Interviewer: The target is a DUF6150 family protein from Flavobacteriaceae: MIQKLLLPTLLFFLIQSLCAQNVFNSTAEHNADFKVFVVDREYKADLLVFKVDRAYKAKDNVGLWYFTDAEYKADISLFFVDRDYKSDLKIFYVDREYKAGWRNENKKSELNIPTRE

The starting minibinder is: DMEEIKELYYELFKKDPKEALIEIEISIKVFEKIEKIIKEIEKELEEIAKNNPEFATKEFYKLLAFFFRQEVRAEELLDILRELQKKFEKNQ

A model of the two together, with the target as the first chain:
Amino acid sequence: MIQKLLLPTLLFFLIQSLCAQNVFNSTAEHNADFKVFVVDREYKADLLVFKVDRAYKAKDNVGLWYFTDAEYKADISLFFVDRDYKSDLKIFYVDREYKAGWRNENKKSELNIPTRE
Amino acid sequence: DMEEIKELYYELFKKDPKEALIEIEISIKVFEKIEKIIKEIEKELEEIAKNNPEFATKEFYKLLAFFFRQEVRAEELLDILRELQKKFEKNQ
């Protein structure tokens, strides 16, 4: 009767797959997928990162990261290091979503950052 | 993609705005219940792992991760539906 849209919406929900970059700040280097160093200038970064406020907004591999409070919730586990030479990836935090993105495309290819299945 | 779902709601709104408002309200209520149930399952699974360390295996946490992913999907859908509801109410 009044269900022209509910069933299609429910079916859409059941069929979907997710592609997200939820990240976890690991306390153990050996458990992390990548070591990350935060640089103090945009031009030094491999990746410009915007921190999104909802997990579903962390889409694609374009620097939109959602920091989770548990490792099982994350697609990527990171370990933050205190020196650039120790890192696999240099990042700089930006204040707007449209500013996020890769600056170093070679690094993007080398890291082969996994996506959620 | 969520855009396909948005188009279905907009098409109904163009034909019958009152029906579209009723149907979007129903969808929101249904998915709010679904999200609540998913969160309750996550909470119970976390409690099981806390109280029964022998069950806190890698495979058990994959199950938690699965429910978390469903929570994330439900959250996105609800945000979209609520935004559509606001737009429909303004253009009524």

Designer: All structures and binding effects here are computed, not measured, and may be mistaken.

Interviewer: What happens with the first candidate, L64F+R73Y?

Designer: On binder helix 3, L64 rests against target Y72, while R73 touches target F13, Q16 and L18 and hydrogen-bonds to the Q16 backbone. The candidate is predicted to bind far more weakly, so the starting design remains the incumbent. No reliable binding arrangement emerges, leaving no contacts to explain the loss.

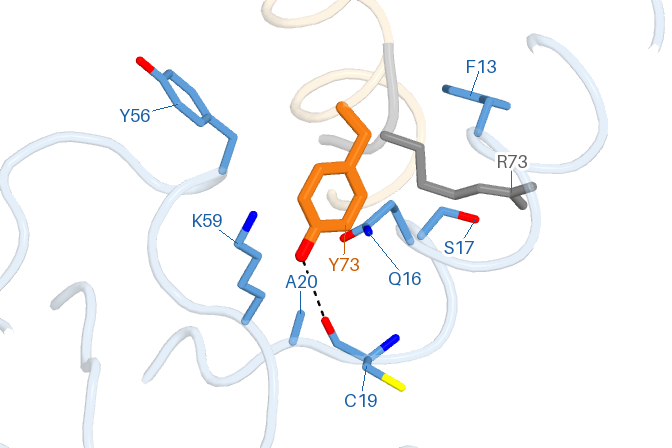
R73Y near target F13, Q16 and Y56, with the old side chain gray, the new one orange and target residues blue. These views use one predicted model apiece and draw its polar contacts as dashes; the text follows the consensus of the predictions, so the two can differ.

Interviewer: What about R69K+E76H?

Designer: Also on helix 3, R69 touches target L18 and R116, while E76 meets target Y56 and forms a salt bridge with target K59. The pair is predicted to improve binding and becomes the incumbent. K69 keeps the L18 contact, and H76 stays against Y56 while hydrogen-bonding to target Q16. That bond may help, as may reduced repulsion from positively charged R116.

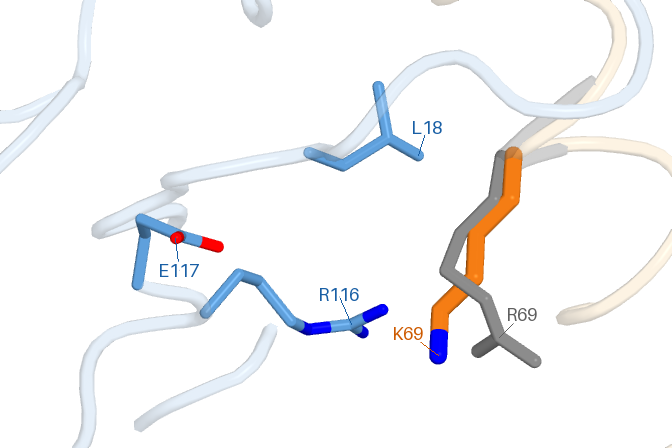
R69K beside target L18, R116 and E117.

Interviewer: How does E42R+L64M fare?

Designer: E42, on helix 2, only grazes target Y72 and K73, and L64 lies against that same tyrosine. This candidate is expected to be a stronger binder, and both substitutions carry forward. R42 lies against Y72 and hydrogen-bonds to it, while flexible M64 preserves the nonpolar contact. A closer fit around the tyrosine may outweigh placing a positive charge near target K73.

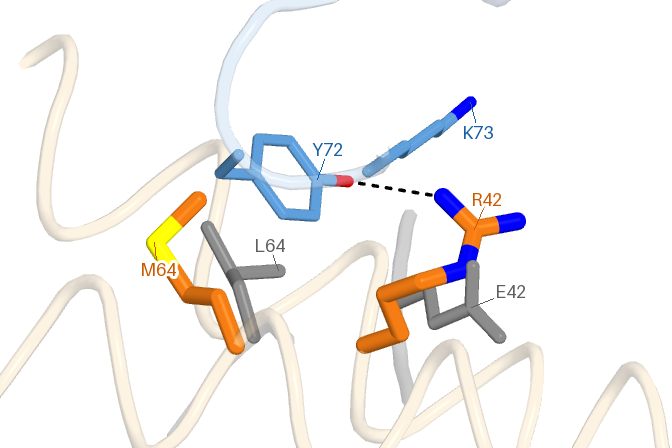
E42R+L64M beside target Y72 and K73.

Interviewer: And M64F+L77Q?

Designer: M64 contacts target Y72, and L77, further along helix 3, sits against target T9 and F13. The calculation strongly disfavors the pair, so it is dropped. F64 still meets Y72, while polar Q77 keeps T9 but loses F13. Both candidates containing F64 fare badly, suggesting that a rigid ring fits poorly there, though neither isolates it.

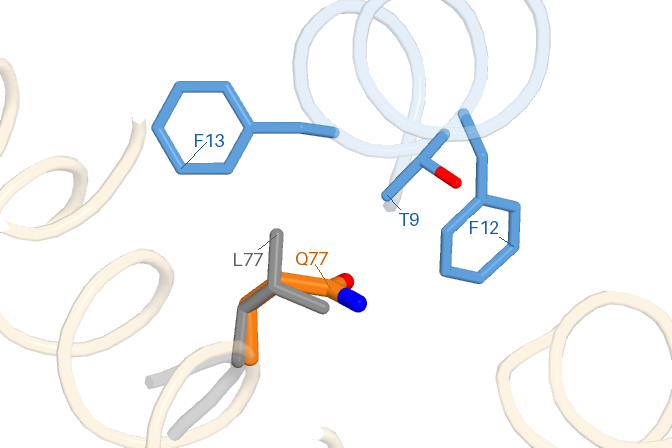
L77Q near target T9, F12 and F13.

Interviewer: What does R73Q+D79Y do?

Designer: R73 touches target F13 and bonds to the target Q16 backbone. D79, on helix 3, pairs with target R54 and hydrogen-bonds to target Y56. Predicted binding is about the same, and the incumbent stays. Q73 bonds to the backbone of target I15 and S17, while Y79 touches Y56 without aspartate's polar interactions. The new bonds may offset the losses.

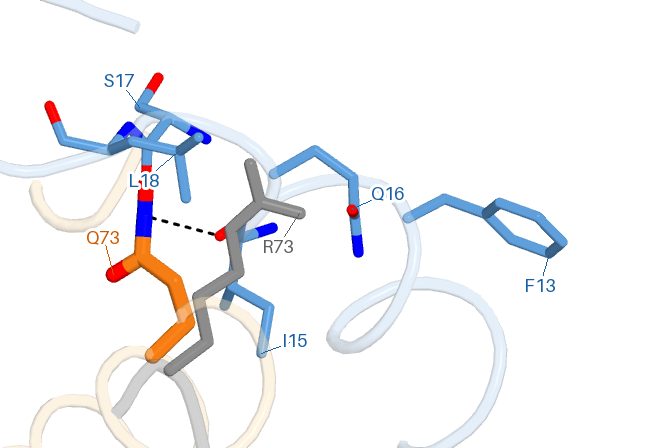
R73Q among target F13, I15, Q16, S17 and L18.

Interviewer: What comes of A65G+D79V?

Designer: A65, on helix 3, only brushes target Y72, while D79 links to target R54 and Y56. The calculation has no clear preference, so neither substitution is kept. G65 remains peripheral, and V79 retains contact with Y56. The salt bridge appears dispensable, perhaps because water competes for those charges.

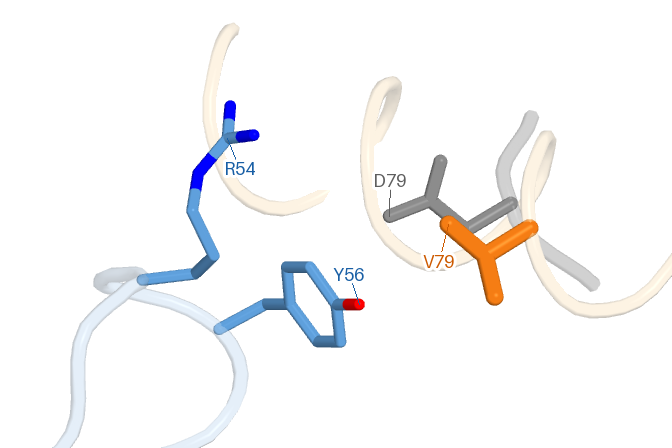
D79V beside target R54 and Y56.

Interviewer: How about L12I+I26L?

Designer: L12, on helix 1, touches target L5, and I26, on helix 2, scarcely reaches target Q3. The candidate is expected to bind about as well as the incumbent, which stays. The binder shifts, with L26 now meeting L5 and I12 grazing target L7. One hydrophobic contact may simply replace another.

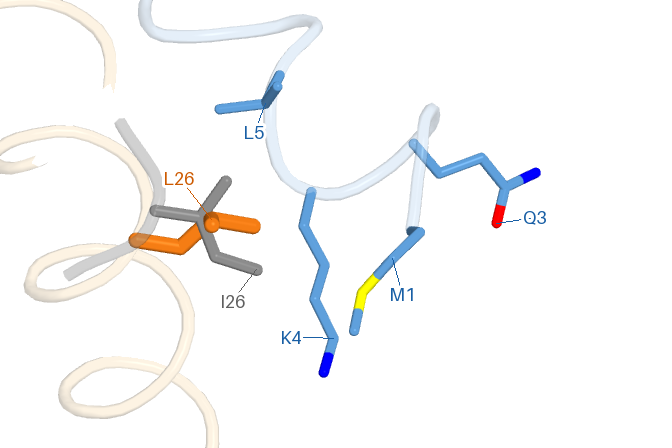
I26L near target M1, Q3, K4 and L5.

Interviewer: What is the prediction for E23A+F68Y?

Designer: E23, on helix 2, hydrogen-bonds to the backbone of target K4 and L5. F68, on helix 3, lies against target K73. Modelled binding is essentially unchanged, and the pair is set aside. A23 makes no lasting contact, while Y68 still meets K73. Those backbone bonds may add little, unless the tyrosine compensates for them.

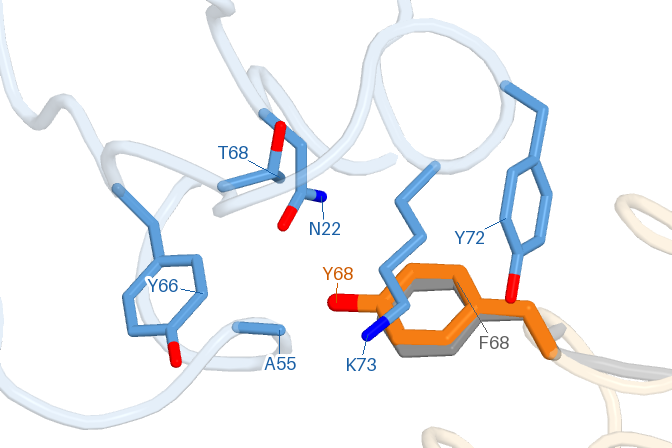
F68Y near target N22, Y66, Y72 and K73.

Interviewer: And Y61F+L77M?

Designer: Y61, on helix 3, touches target Y72, and L77 touches target T9 and F13. The calculation rates this level with the incumbent, which remains. F61 keeps the aromatic contact, but the binder moves and M77 has no consistent partner. This suggests that losing leucine's contacts is not enough to explain the result for M64F+L77Q.

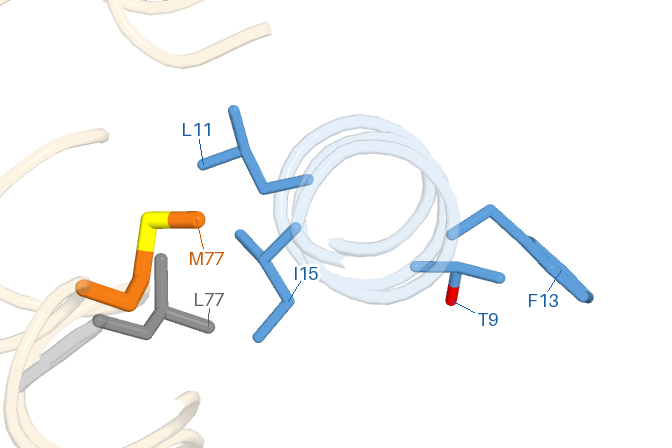
L77M near target T9, L11, F13 and I15.

Interviewer: Where does Y61L+R73D land?

Designer: Y61 rests on target Y72, while R73 engages target F13 and Q16. Binding is predicted to be similar, so the incumbent holds. L61 hardly reaches Y72, and D73 touches target I15 without arginine's backbone bond. Polar links to target K4 and T9 also disappear. The contacts do not explain why this charge reversal is tolerated.

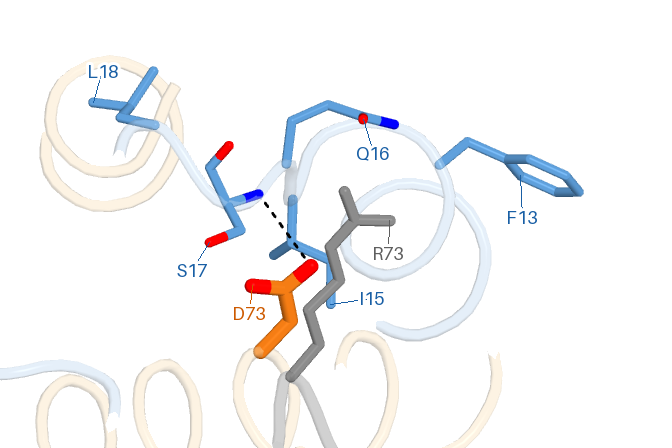
R73D among target F13, I15, Q16, S17 and L18.

Interviewer: What happens with K69W+L77Y?

Designer: In the incumbent, K69 only skims target L18, D75 and R116, while L77 meets target T9 and F13. The pair is predicted to impair binding and is discarded. W69 reaches target N22 and R116, and Y77 turns to target F12. The binder shifts, and its helix 1 loses contacts with T9 and F12. The larger rings may force a poorer fit, though either could be responsible.

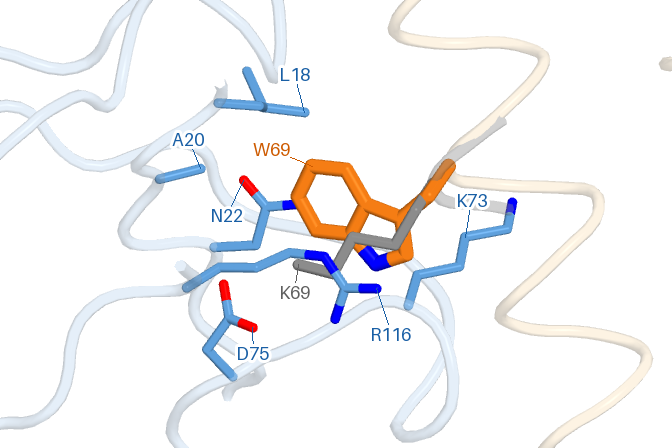
K69W near target L18, N22, D75 and R116.

Interviewer: How does E23D+I38T compare?

Designer: On helix 2, E23 bonds to the backbone of target K4 and L5, and I38 lightly touches target F13. No real change in binding is predicted, and the incumbent stays. The shorter D23 loses those bonds, and T38 has no stable contact. The binder repositions, bringing its Y9 against target L7 and L11, so this hydrophobic stretch may accept several arrangements.

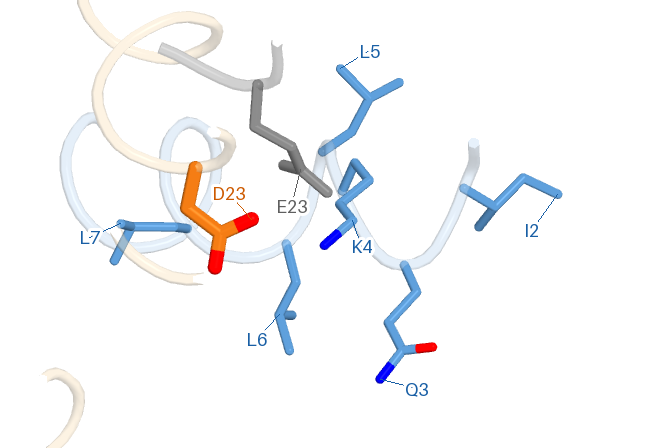
E23D beside target Q3, K4, L5 and L7.

Interviewer: What about F31R+Q70M?

Designer: F31, on helix 2, nestles against target T9, L10 and F13, while Q70, on helix 3, just brushes F13. The candidate is expected to be a comparable binder and is not adopted. R31 hydrogen-bonds to the target L6 backbone, and M70 grazes target L14. The new bond might partly make up for the lost hydrophobic packing.

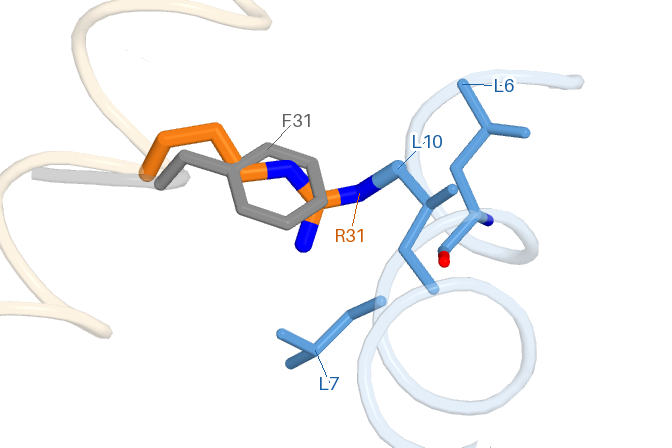
F31R near target L6, L7 and L10, with the old binder superimposed on the new pose.

Interviewer: And I22V+D79N?

Designer: I22, on helix 2, has marginal contact with target M1, and D79 engages target R54 and Y56. Computed binding holds steady, leaving the incumbent in place. V22 has no regular partner, while neutral N79 keeps the Y56 hydrogen bond without the salt bridge. As with tyrosine and valine, position 79 seems not to need a charge.

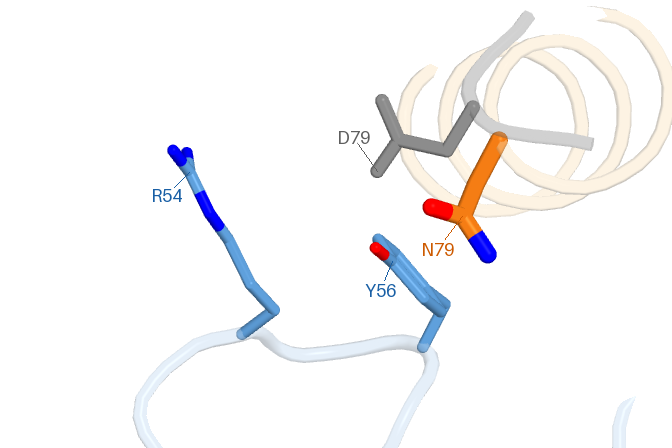
D79N beside target R54 and Y56.

Interviewer: What does R42K+E46D do?

Designer: R42 and E46, both on helix 2, each lie against target Y72 and hydrogen-bond to it. This candidate is expected to be a much weaker binder and is rejected. K42 loses Y72 yet remains near positive target K73. D46 keeps a hydrogen bond but loses its packing, and the binder shifts. Both charges are conserved, so reach and shape probably matter, although the two effects cannot be separated.

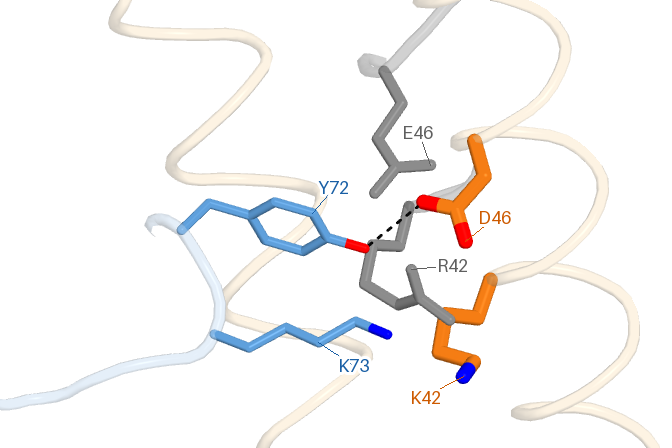
R42K+E46D beside target Y72 and K73.

Interviewer: How does Y61N+F68W fare?

Designer: Y61 contacts target Y72, and F68 contacts target K73. The candidate is predicted to bind more tightly and becomes the incumbent. N61 only grazes Y72, but W68 lies against K73 and hydrogen-bonds to its backbone. Tryptophan's ring NH offers a donor that phenylalanine lacks, which plausibly helps, though a contribution from N61 cannot be excluded.

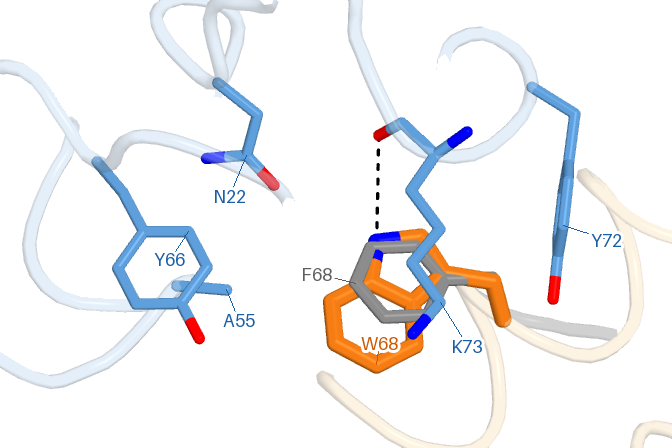
F68W near target N22, A55, Y66, Y72 and K73.

Interviewer: Which design comes out best overall?

Designer: The one carrying E42R+Y61N+L64M+F68W+R69K+E76H. Its interface is modelled with confidence, and it is predicted to bind far more tightly than the start: DMEEIKELYYELFKKDPKEALIEIEISIKVFEKIEKIIKEIRKELEEIAKNNPEFATKEFNKLMAFFWKQEVRAEHLLDILRELQKKFEKNQ

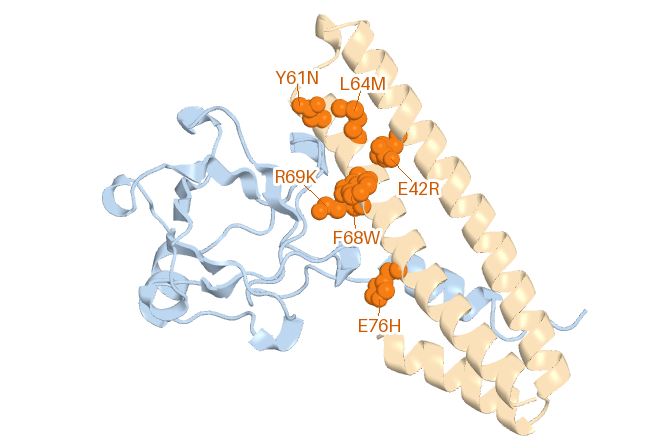
The final complex, with the target pale blue, the binder pale orange and side chains that differ from the start as orange spheres.

Interviewer: So what does this target want from a binder?

Designer: The predictions favor a close fit around target Y72 and K73. That means long hydrogen-bonding side chains at binder R42 and E46, flexible nonpolar M64, and an aromatic donor at W68. They also favor K69 beside target L18 together with H76 beside target Q16 and Y56. Because substitutions come in pairs, these individual roles are inferences.

Elsewhere, binder Y9, V30, F31 and L77 cover the target's largely hydrophobic stretch from L5 to F13, while binder V72, E75 and D79 meet target R54 to Y56. These regions appear more forgiving, since binder positions 23, 31, 73 and 79 can each lose interactions without a clear predicted cost. The calculations argue against candidates with phenylalanine at 64, shorter side chains at both 42 and 46, or bulky aromatics at both 69 and 77.